# Mutating a nanobody against a Bacillales homeodomain protein

The target is the homeodomain phBC6A51-type domain-containing protein from Bacillales.

Target sequence: MKEKYSILDAKQEKAIIALINEPTITRAARAAGIGETTLYRWLQEEGFNKEYRSVRKQALSQTIARLQTGTTKAAETLEEVMDDKEASSSSRVTASKTVLEMAFKAYELEELASKMDDLEKRLDDSLK

Starting nanobody, numbered sequentially: EVQLVESGGGLVQAGGSLRLSCVASGISIEYNPMAWYRQPPGNERDWVATIDVEGTSYADSVKGRFTVSRDNAKNTLYLQMNSLEPEDTATYYCWDIIGNIWGQGTLVTVSS

Co-folded model of the target and the binder:
């Protein structure tokens, strides 16, 4: 059985790490010690590009998880400011506004997720 | 689904100007590096220009004559081509570098 996906060589793996850590393709090529033309060519190759996008997606997911872990601390800070009668009126108003805005955003996301679940169920039913 | 659609190509006399457009859907061009390539008749695709978060870069053969830009509100990439020469005759493509998606191309013909 032939694998459709080639295992990348060490230089290509180093380039993927550089692409994740650098803000531009030019900087990534420099960090990986390869020519920019070589890196552009690799990005056009299906195997290399697919592996790069997979690693990029994983790195983005890890960053999001870190931010989500921090949201409890942020929420506690906002609550403390809202409840602090010694804090400035402007600080308390800003904290209250922020909580209300986040609550509306959370509601919109839950409503969207519910509509997507409804559509998925209808599709599954129509395929029976 | 990511789609790129180029337009704006045509026939132009040497010394003339033309602006190409690449309308993107399924991705935001604001946060993704994008490039223009061209394929002269009977030849391979050649890099023309790149735009990313740090700015723009150009092939030596087009520096000072071509300008890449984007309109984030319209999700559209542009290539302004000035002082066109017969050697600029090619099919021009936009490329979503990360996604490895190409448009279908727009033909530019520069007559002497």
């Amino acid at each position: 059985m032939k694998e459709k996906y080639s295992i990348l060589d060490a230089k290509q793996e180093k380039a993927i790490i550089a692409l994740i850590n650098e803000p531009t393709i030019t900087r990534a090529a420099r960090a990986a010690g390869i020519g920019e033309t070589t890196l552009y060519r690799w990005l056009q190759e299906e195997g290399f590009n697919k592996e790069y996008r997979s690693v990029r997606k994983q790195a983005l997911s890890q960053t999001i998880a870190r931010l989500q872990t921090g949201t409890t601390k942020a929420a506690e800070t906002l609550e403390e400011v809202m409840d602090d009668k010694e804090a400035s009126s402007s600080s308390r108003v800003t904290a209250s506004k922020t909580v209300l805005e986040m609550a509306f955003k959370a509601y919109e996301l839950e409503e969207l997720a519910s509509k997507m679940d409804d559509l998925e169920k209808r599709l599954d039913d129509s395929l029976k | 689904e990511v789609q790129l659609v180029e337009s704006g190509g045509g026939l132009v006399q040497a010394g003339g100007s033309l602006r190409l457009s690449c309308v993107a859907s399924g991705i935001s061009i604001e946060y993704n590096p994008m490039a223009w390539y061209r394929q002269p008749p009977g030849n391979e695709r050649d890099w023309v220009a790149t735009i990313d978060v740090e700015g723009t870069s150009y092939a030596d053969s087009v520096k000072g004559r071509f300008t890449v830009s984007r309109d984030n509100a319209k999700n559209t990439l542009y290539l302004q081509m000035n002082s066109l020469e017969p050697e600029d005759t090619a099919t021009y493509y936009c490329w979503d570098i990360i996604g490895n998606i190409w448009g279908q191309g727009t033909l530019v013909t520069v007559s002497s």

All structures and binding effects here are computed estimates that only experiments could confirm.

## 1. I97L

Is the nanobody's I97L mutant a downgrade from the starting sequence?

Prediction: No, an upgrade. The starting design has no reliable modelled binding position, whereas L97, in CDR3, settles against target I25 and L43. Moving the side chain's branch outward may help it fit these hydrophobic helix residues. This mutant becomes the parent sequence, the base for further mutations.

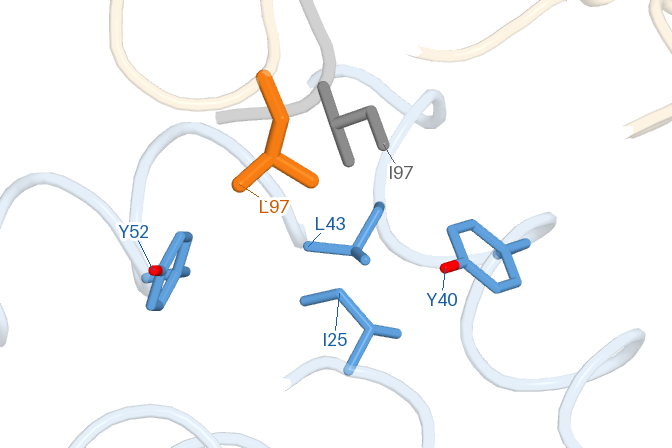
I97L near I25, Y40, L43 and Y52, with the old side chain gray, the new one orange and target residues blue. Each close-up shows one of several predicted models, with close polar atoms joined by dashes; some don't hold up in repeat predictions, and the text doesn't count them.

## 2. S57A, I98V and G99A

Gain, loss or no change from combining S57A, I98V and G99A?

Prediction: Loss. In CDR2, alanine lacks the hydroxyl that lets S57 hydrogen-bond to target T26 and E36. In CDR3, V98 keeps a backbone hydrogen bond to target R53 but loses the one to R56, while position 99 still only grazes R53. The missing bonds may matter, but no single mutation can be blamed.

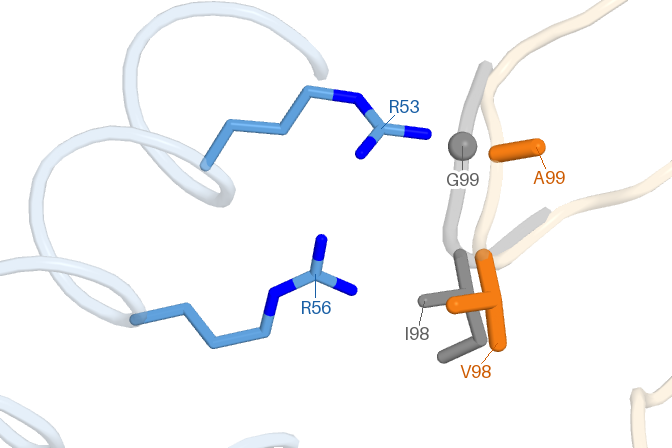
I98V and G99A near target R53 and R56.

## 3. I98L

Does I98L make a stronger binder, a weaker one or no difference?

Prediction: Essentially no difference. Leucine keeps the backbone hydrogen bonds to target R53 and R56, which need no particular side chain. It also leans against R56, without clear benefit, so the parent sequence keeps I98.

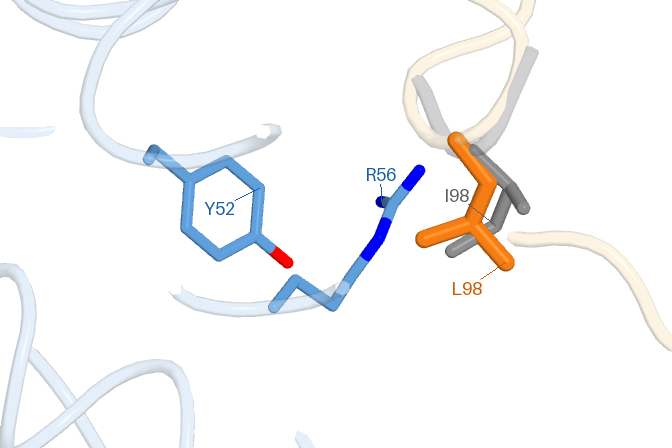
I98L near target Y52 and R56.

## 4. L97V

Should L97V count as a downgrade from the parent sequence?

Prediction: Yes, a downgrade. Valine still meets target I25 but trades L43 for Y40, perhaps because it is shorter. Other contacts rearrange too: framework Y37 exchanges its hold on target Y40 for a hydrogen bond to Q44, and framework W47 loses target E36. L97 stays.

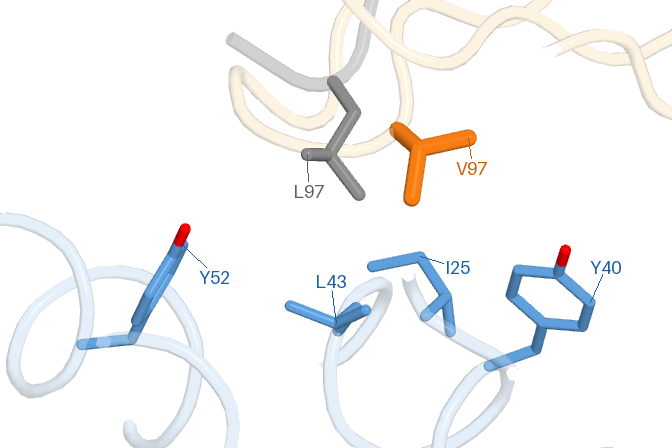
L97V near target I25, Y40, L43 and Y52.

## 5. N100Y

Gain, loss or no change from N100Y in CDR3?

Prediction: Loss. N100 hydrogen-bonds to target N49 and rests against R53. Tyrosine instead touches target Q44, E46, N49 and L127 and hydrogen-bonds to the Q44 backbone. This wider reach apparently fails to replace the original interactions.

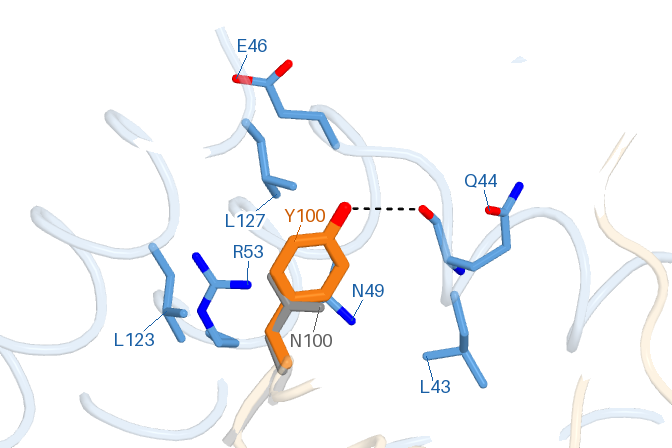
N100Y near target Q44, E46, N49, R53 and L127, with the old binder laid onto the new pose.

## 6. I98L, G99R and N100D

Where do I98L, G99R and N100D together belong: stronger, weaker or unchanged?

Prediction: Unchanged, more or less. D100 gives up the hydrogen bond to target N49 and forms a salt bridge with R53. Meanwhile, L98 loses both backbone hydrogen bonds, and R99 finds no lasting partner. Gains and losses may cancel, and none of these mutations is kept.

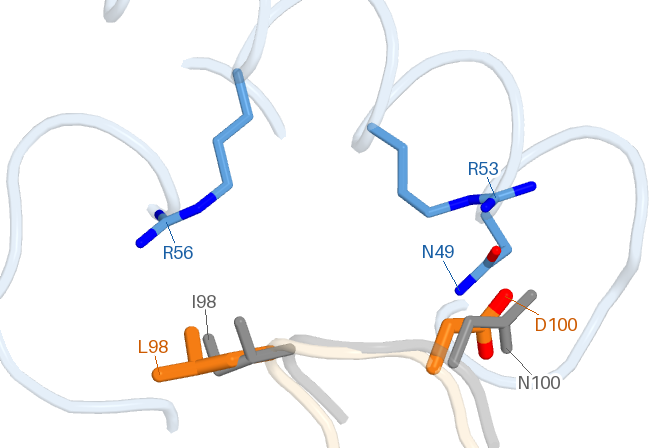
N100D and I98L near target N49, R53 and R56.

## 7. S57V

Is S57V a step down from the parent sequence?

Prediction: Yes, a large one. The mutant has no dependable modelled position on the target. Valine cannot supply serine's hydrogen bonds to target T26 and E36, and its branched hydrocarbon probably suits this polar spot poorly.

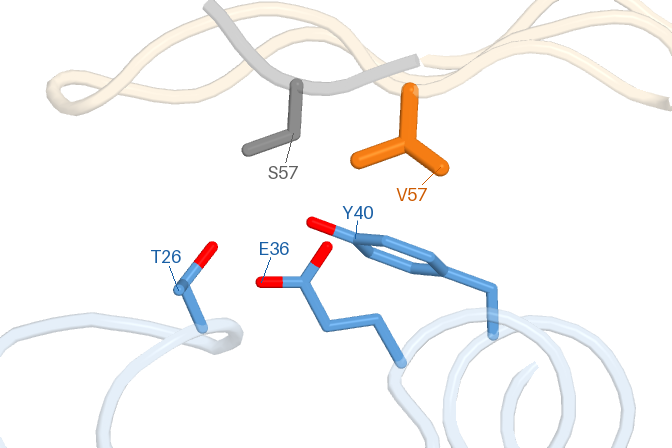
S57V near target T26, E36 and Y40.

## 8. S57K

Gain, loss or no change from S57K?

Prediction: Loss. Lysine keeps a hydrogen bond to target T26 and makes a salt bridge with E36, but framework Y37 loses its contacts with target Y40. The longer side chain may disturb the surrounding fit, so complementary charge alone seems insufficient.

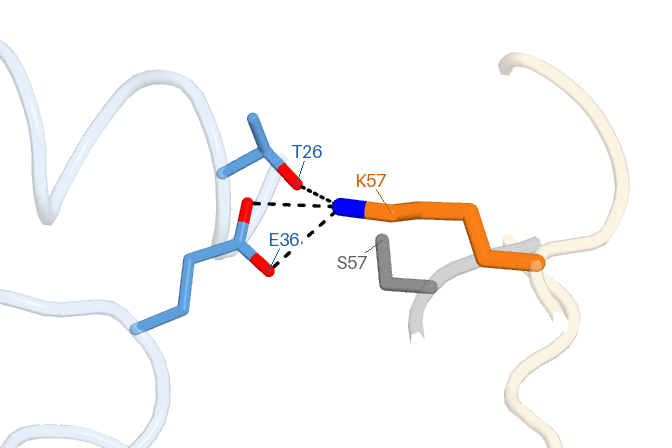
S57K near target T26 and E36.

## 9. E54W

Is the E54W mutant a stronger binder, a weaker one or about the same?

Prediction: Weaker. E54, in CDR2, lies against target T24 and R27 and forms a salt bridge with the arginine. Tryptophan covers target loop residues P23 and T24 but abandons R27. The charge pair seems worth more than the added surface.

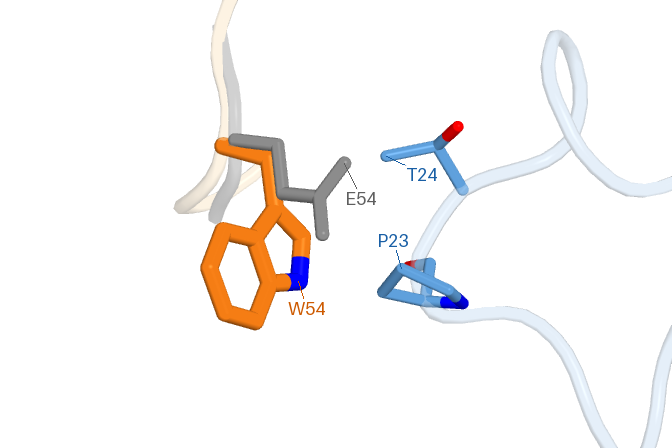
E54W near target P23 and T24, with the old binder laid onto the new pose.

## 10. N100R

Would N100R be a downgrade?

Prediction: Yes, a severe one. Where N100 contacts target N49 and R53, arginine leaves the nanobody without a convincing docked arrangement. A long, positive side chain beside positive R53 is a plausible cause.

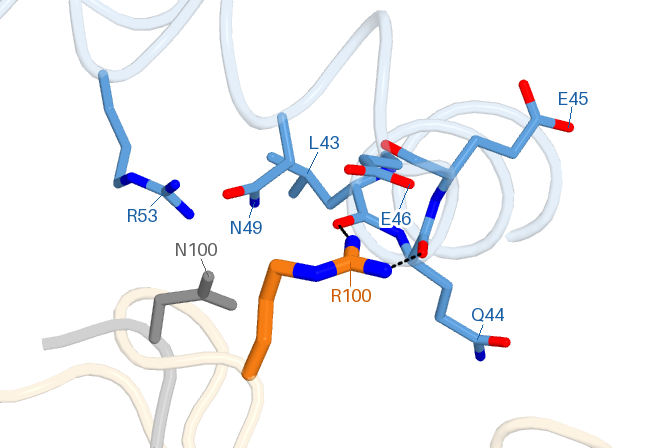
N100R near target Q44, E46, N49 and R53.

## 11. D52G

Gain, loss or no change from D52G in CDR2?

Prediction: A large loss. D52 only rests against target T24, yet with glycine the complex cannot be modelled with confidence. That modest contact hardly explains the drop; glycine may also loosen the loop.

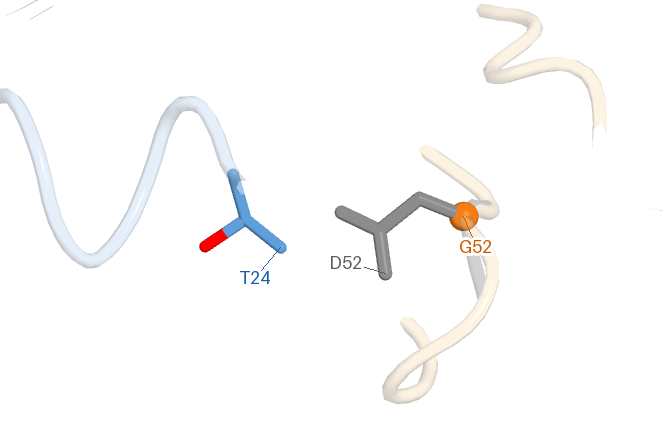
D52G near target T24, with the mutant laid onto the parent sequence's pose.

## 12. N100K

Which bin does N100K fall into: stronger binder, weaker binder or no change?

Prediction: Much weaker. As with arginine, the contacts to target N49 and R53 give way to an uncertain placement of the whole nanobody. Two positive residues behaving alike strengthens the case for repulsion from R53.

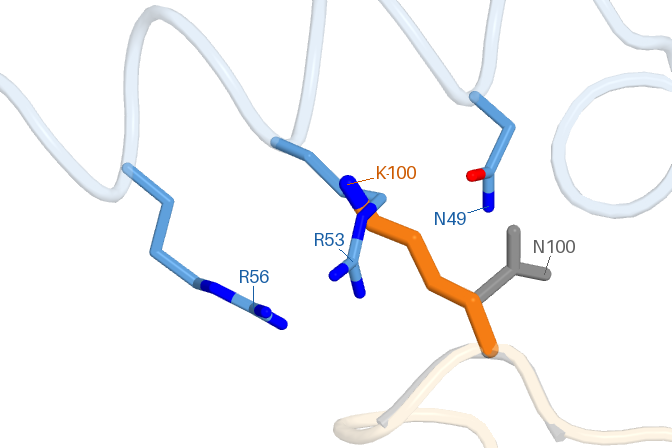
N100K near target N49, R53 and R56, with the mutant laid onto the parent sequence's pose.

## 13. N100G

Is N100G a downgrade from the parent sequence?

Prediction: Yes. Glycine loses target N49 and R53 without gaining a steady replacement, and the nanobody's L97 shifts from target I25 to Y40. Avoiding bulk and positive charge is apparently not enough: position 100 seems to need an interaction of its own.

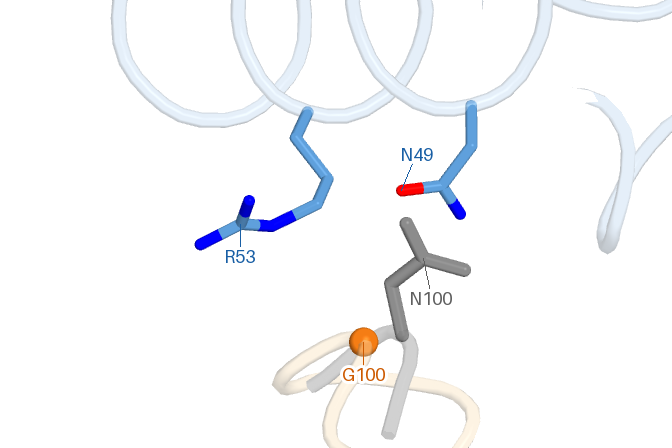
N100G near target N49 and R53.

## 14. D52E

Gain, loss or no change from D52E?

Prediction: Gain. Glutamate keeps the contact with target T24, reaches I25, and hydrogen-bonds to the I25 and T26 backbones and the T26 side chain. The charge is unchanged, so the extra methylene probably brings the carboxylate within reach of the start of this helix, where backbone NH groups are typically available.

Elsewhere, P33 in CDR1 now meets target I25, and the nanobody's I98 leans on R56. This mutant becomes the parent sequence.

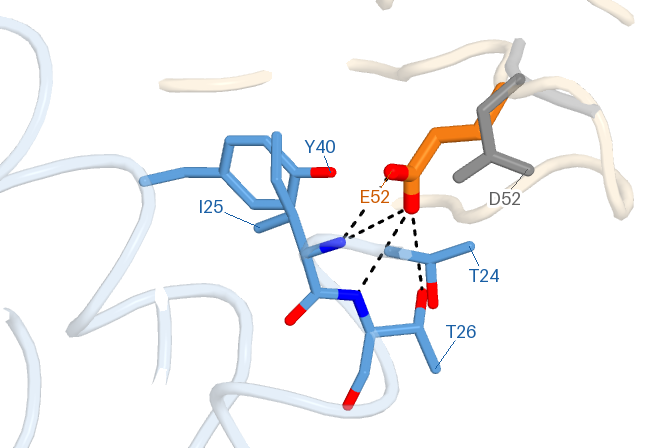
D52E near target T24, I25, T26 and Y40.

## 15. L97I, I98F and N100D

Do L97I, I98F and N100D together make a stronger binder, a weaker one or no difference?

Prediction: A stronger binder. I97 keeps target I25, trades L43 for Y40 and adds a backbone hydrogen bond to R53. F98 lies against target R56, like the isoleucine before it, but its backbone bond moves from R56 to R53. D100 swaps the hydrogen bond to target N49 for a salt bridge with R53.

All three now engage R53, which may explain the gain, though their separate contributions are unknown. Restoring I97 also shows that a residue's value can depend on its neighbors. All three carry forward.

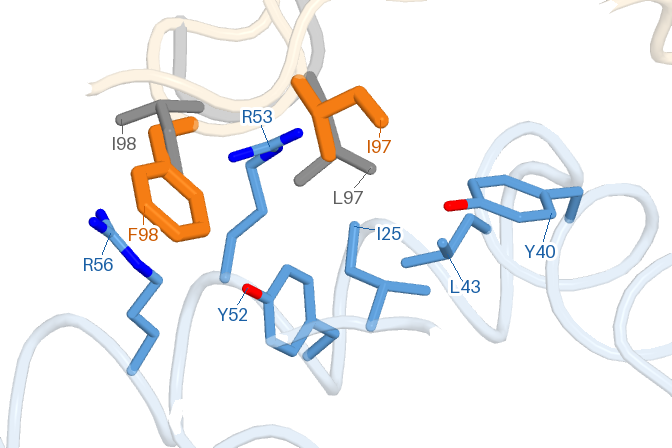
L97I and I98F near target I25, Y40, R53 and R56.

## 16. E52D, I97V and D100N

Is combining E52D, I97V and D100N a downgrade?

Prediction: Yes, a large one. D52 retains only target T24, losing the hydrogen bonds to I25 and T26. V97 loses its backbone bond to target R53, and N100 leaves the salt bridge for Q44 and N49. The nanobody shifts, pulling its Y37 off target Y40. Both CDRs lose polar anchors, so the blame may be shared.

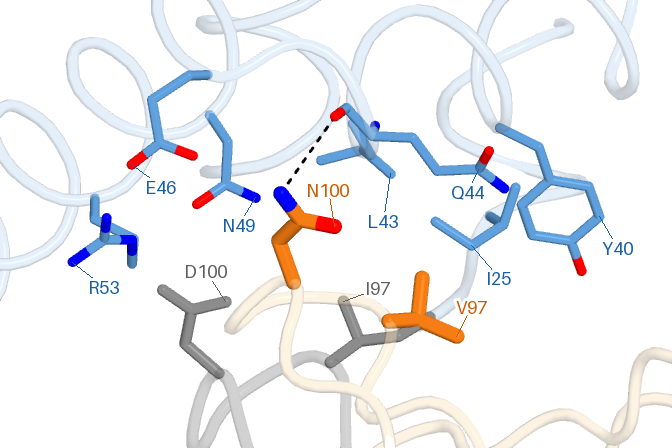
I97V and D100N near target I25, Y40, Q44, N49 and R53.

## 17. D100Y

Gain, loss or no change from D100Y?

Prediction: A large loss. Tyrosine touches target E46, N49 and R53 but cannot form a salt bridge. The nanobody's I97 and F98 also lose their backbone bonds to R53, despite new contacts with target L43 and Y52. Aspartate may therefore help hold R53 in place for the whole loop.

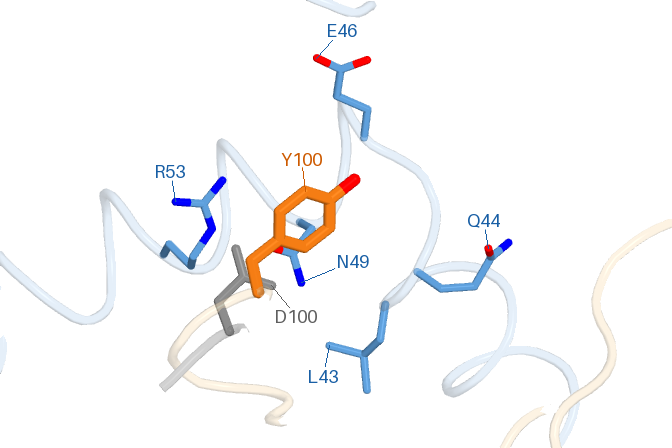
D100Y near target E46, N49 and R53.

## What this target wants

The best design is mutant 15, which differs from the start by D52E, I98F and N100D. It is predicted to bind far better, with a confidently modelled interface.

Final sequence: EVQLVESGGGLVQAGGSLRLSCVASGISIEYNPMAWYRQPPGNERDWVATIEVEGTSYADSVKGRFTVSRDNAKNTLYLQMNSLEPEDTATYYCWDIFGDIWGQGTLVTVSS

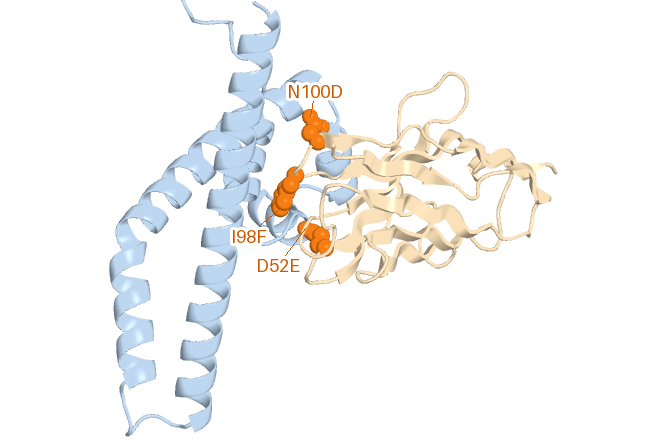
The final complex, with the target pale blue, the nanobody pale orange and side chains that differ from the start as orange spheres.

In CDR2, the predictions favor glutamate at 52 to reach target I25 and T26, glutamate at 54 beside R27, and a small serine at 57 to hydrogen-bond with T26 and E36.

In CDR3, they favor leucine or isoleucine at 97, depending on context, against the hydrophobic patch around target I25. They also favor aspartate at 100 to pair with R53, alongside phenylalanine at 98 against R56, although phenylalanine's own contribution is untested. The nanobody's Y37, R45, W47, T50, W95 and W102, never mutated here, cover the target helix from E36 to Q44.

The predictions argue against glycine at 52, tryptophan at 54, valine or lysine at 57, valine at 97, and glycine, tyrosine or especially a positive charge at 100. Overall, they reward well-placed hydrogen bonds and acidic partners for the target's arginines more than added bulk.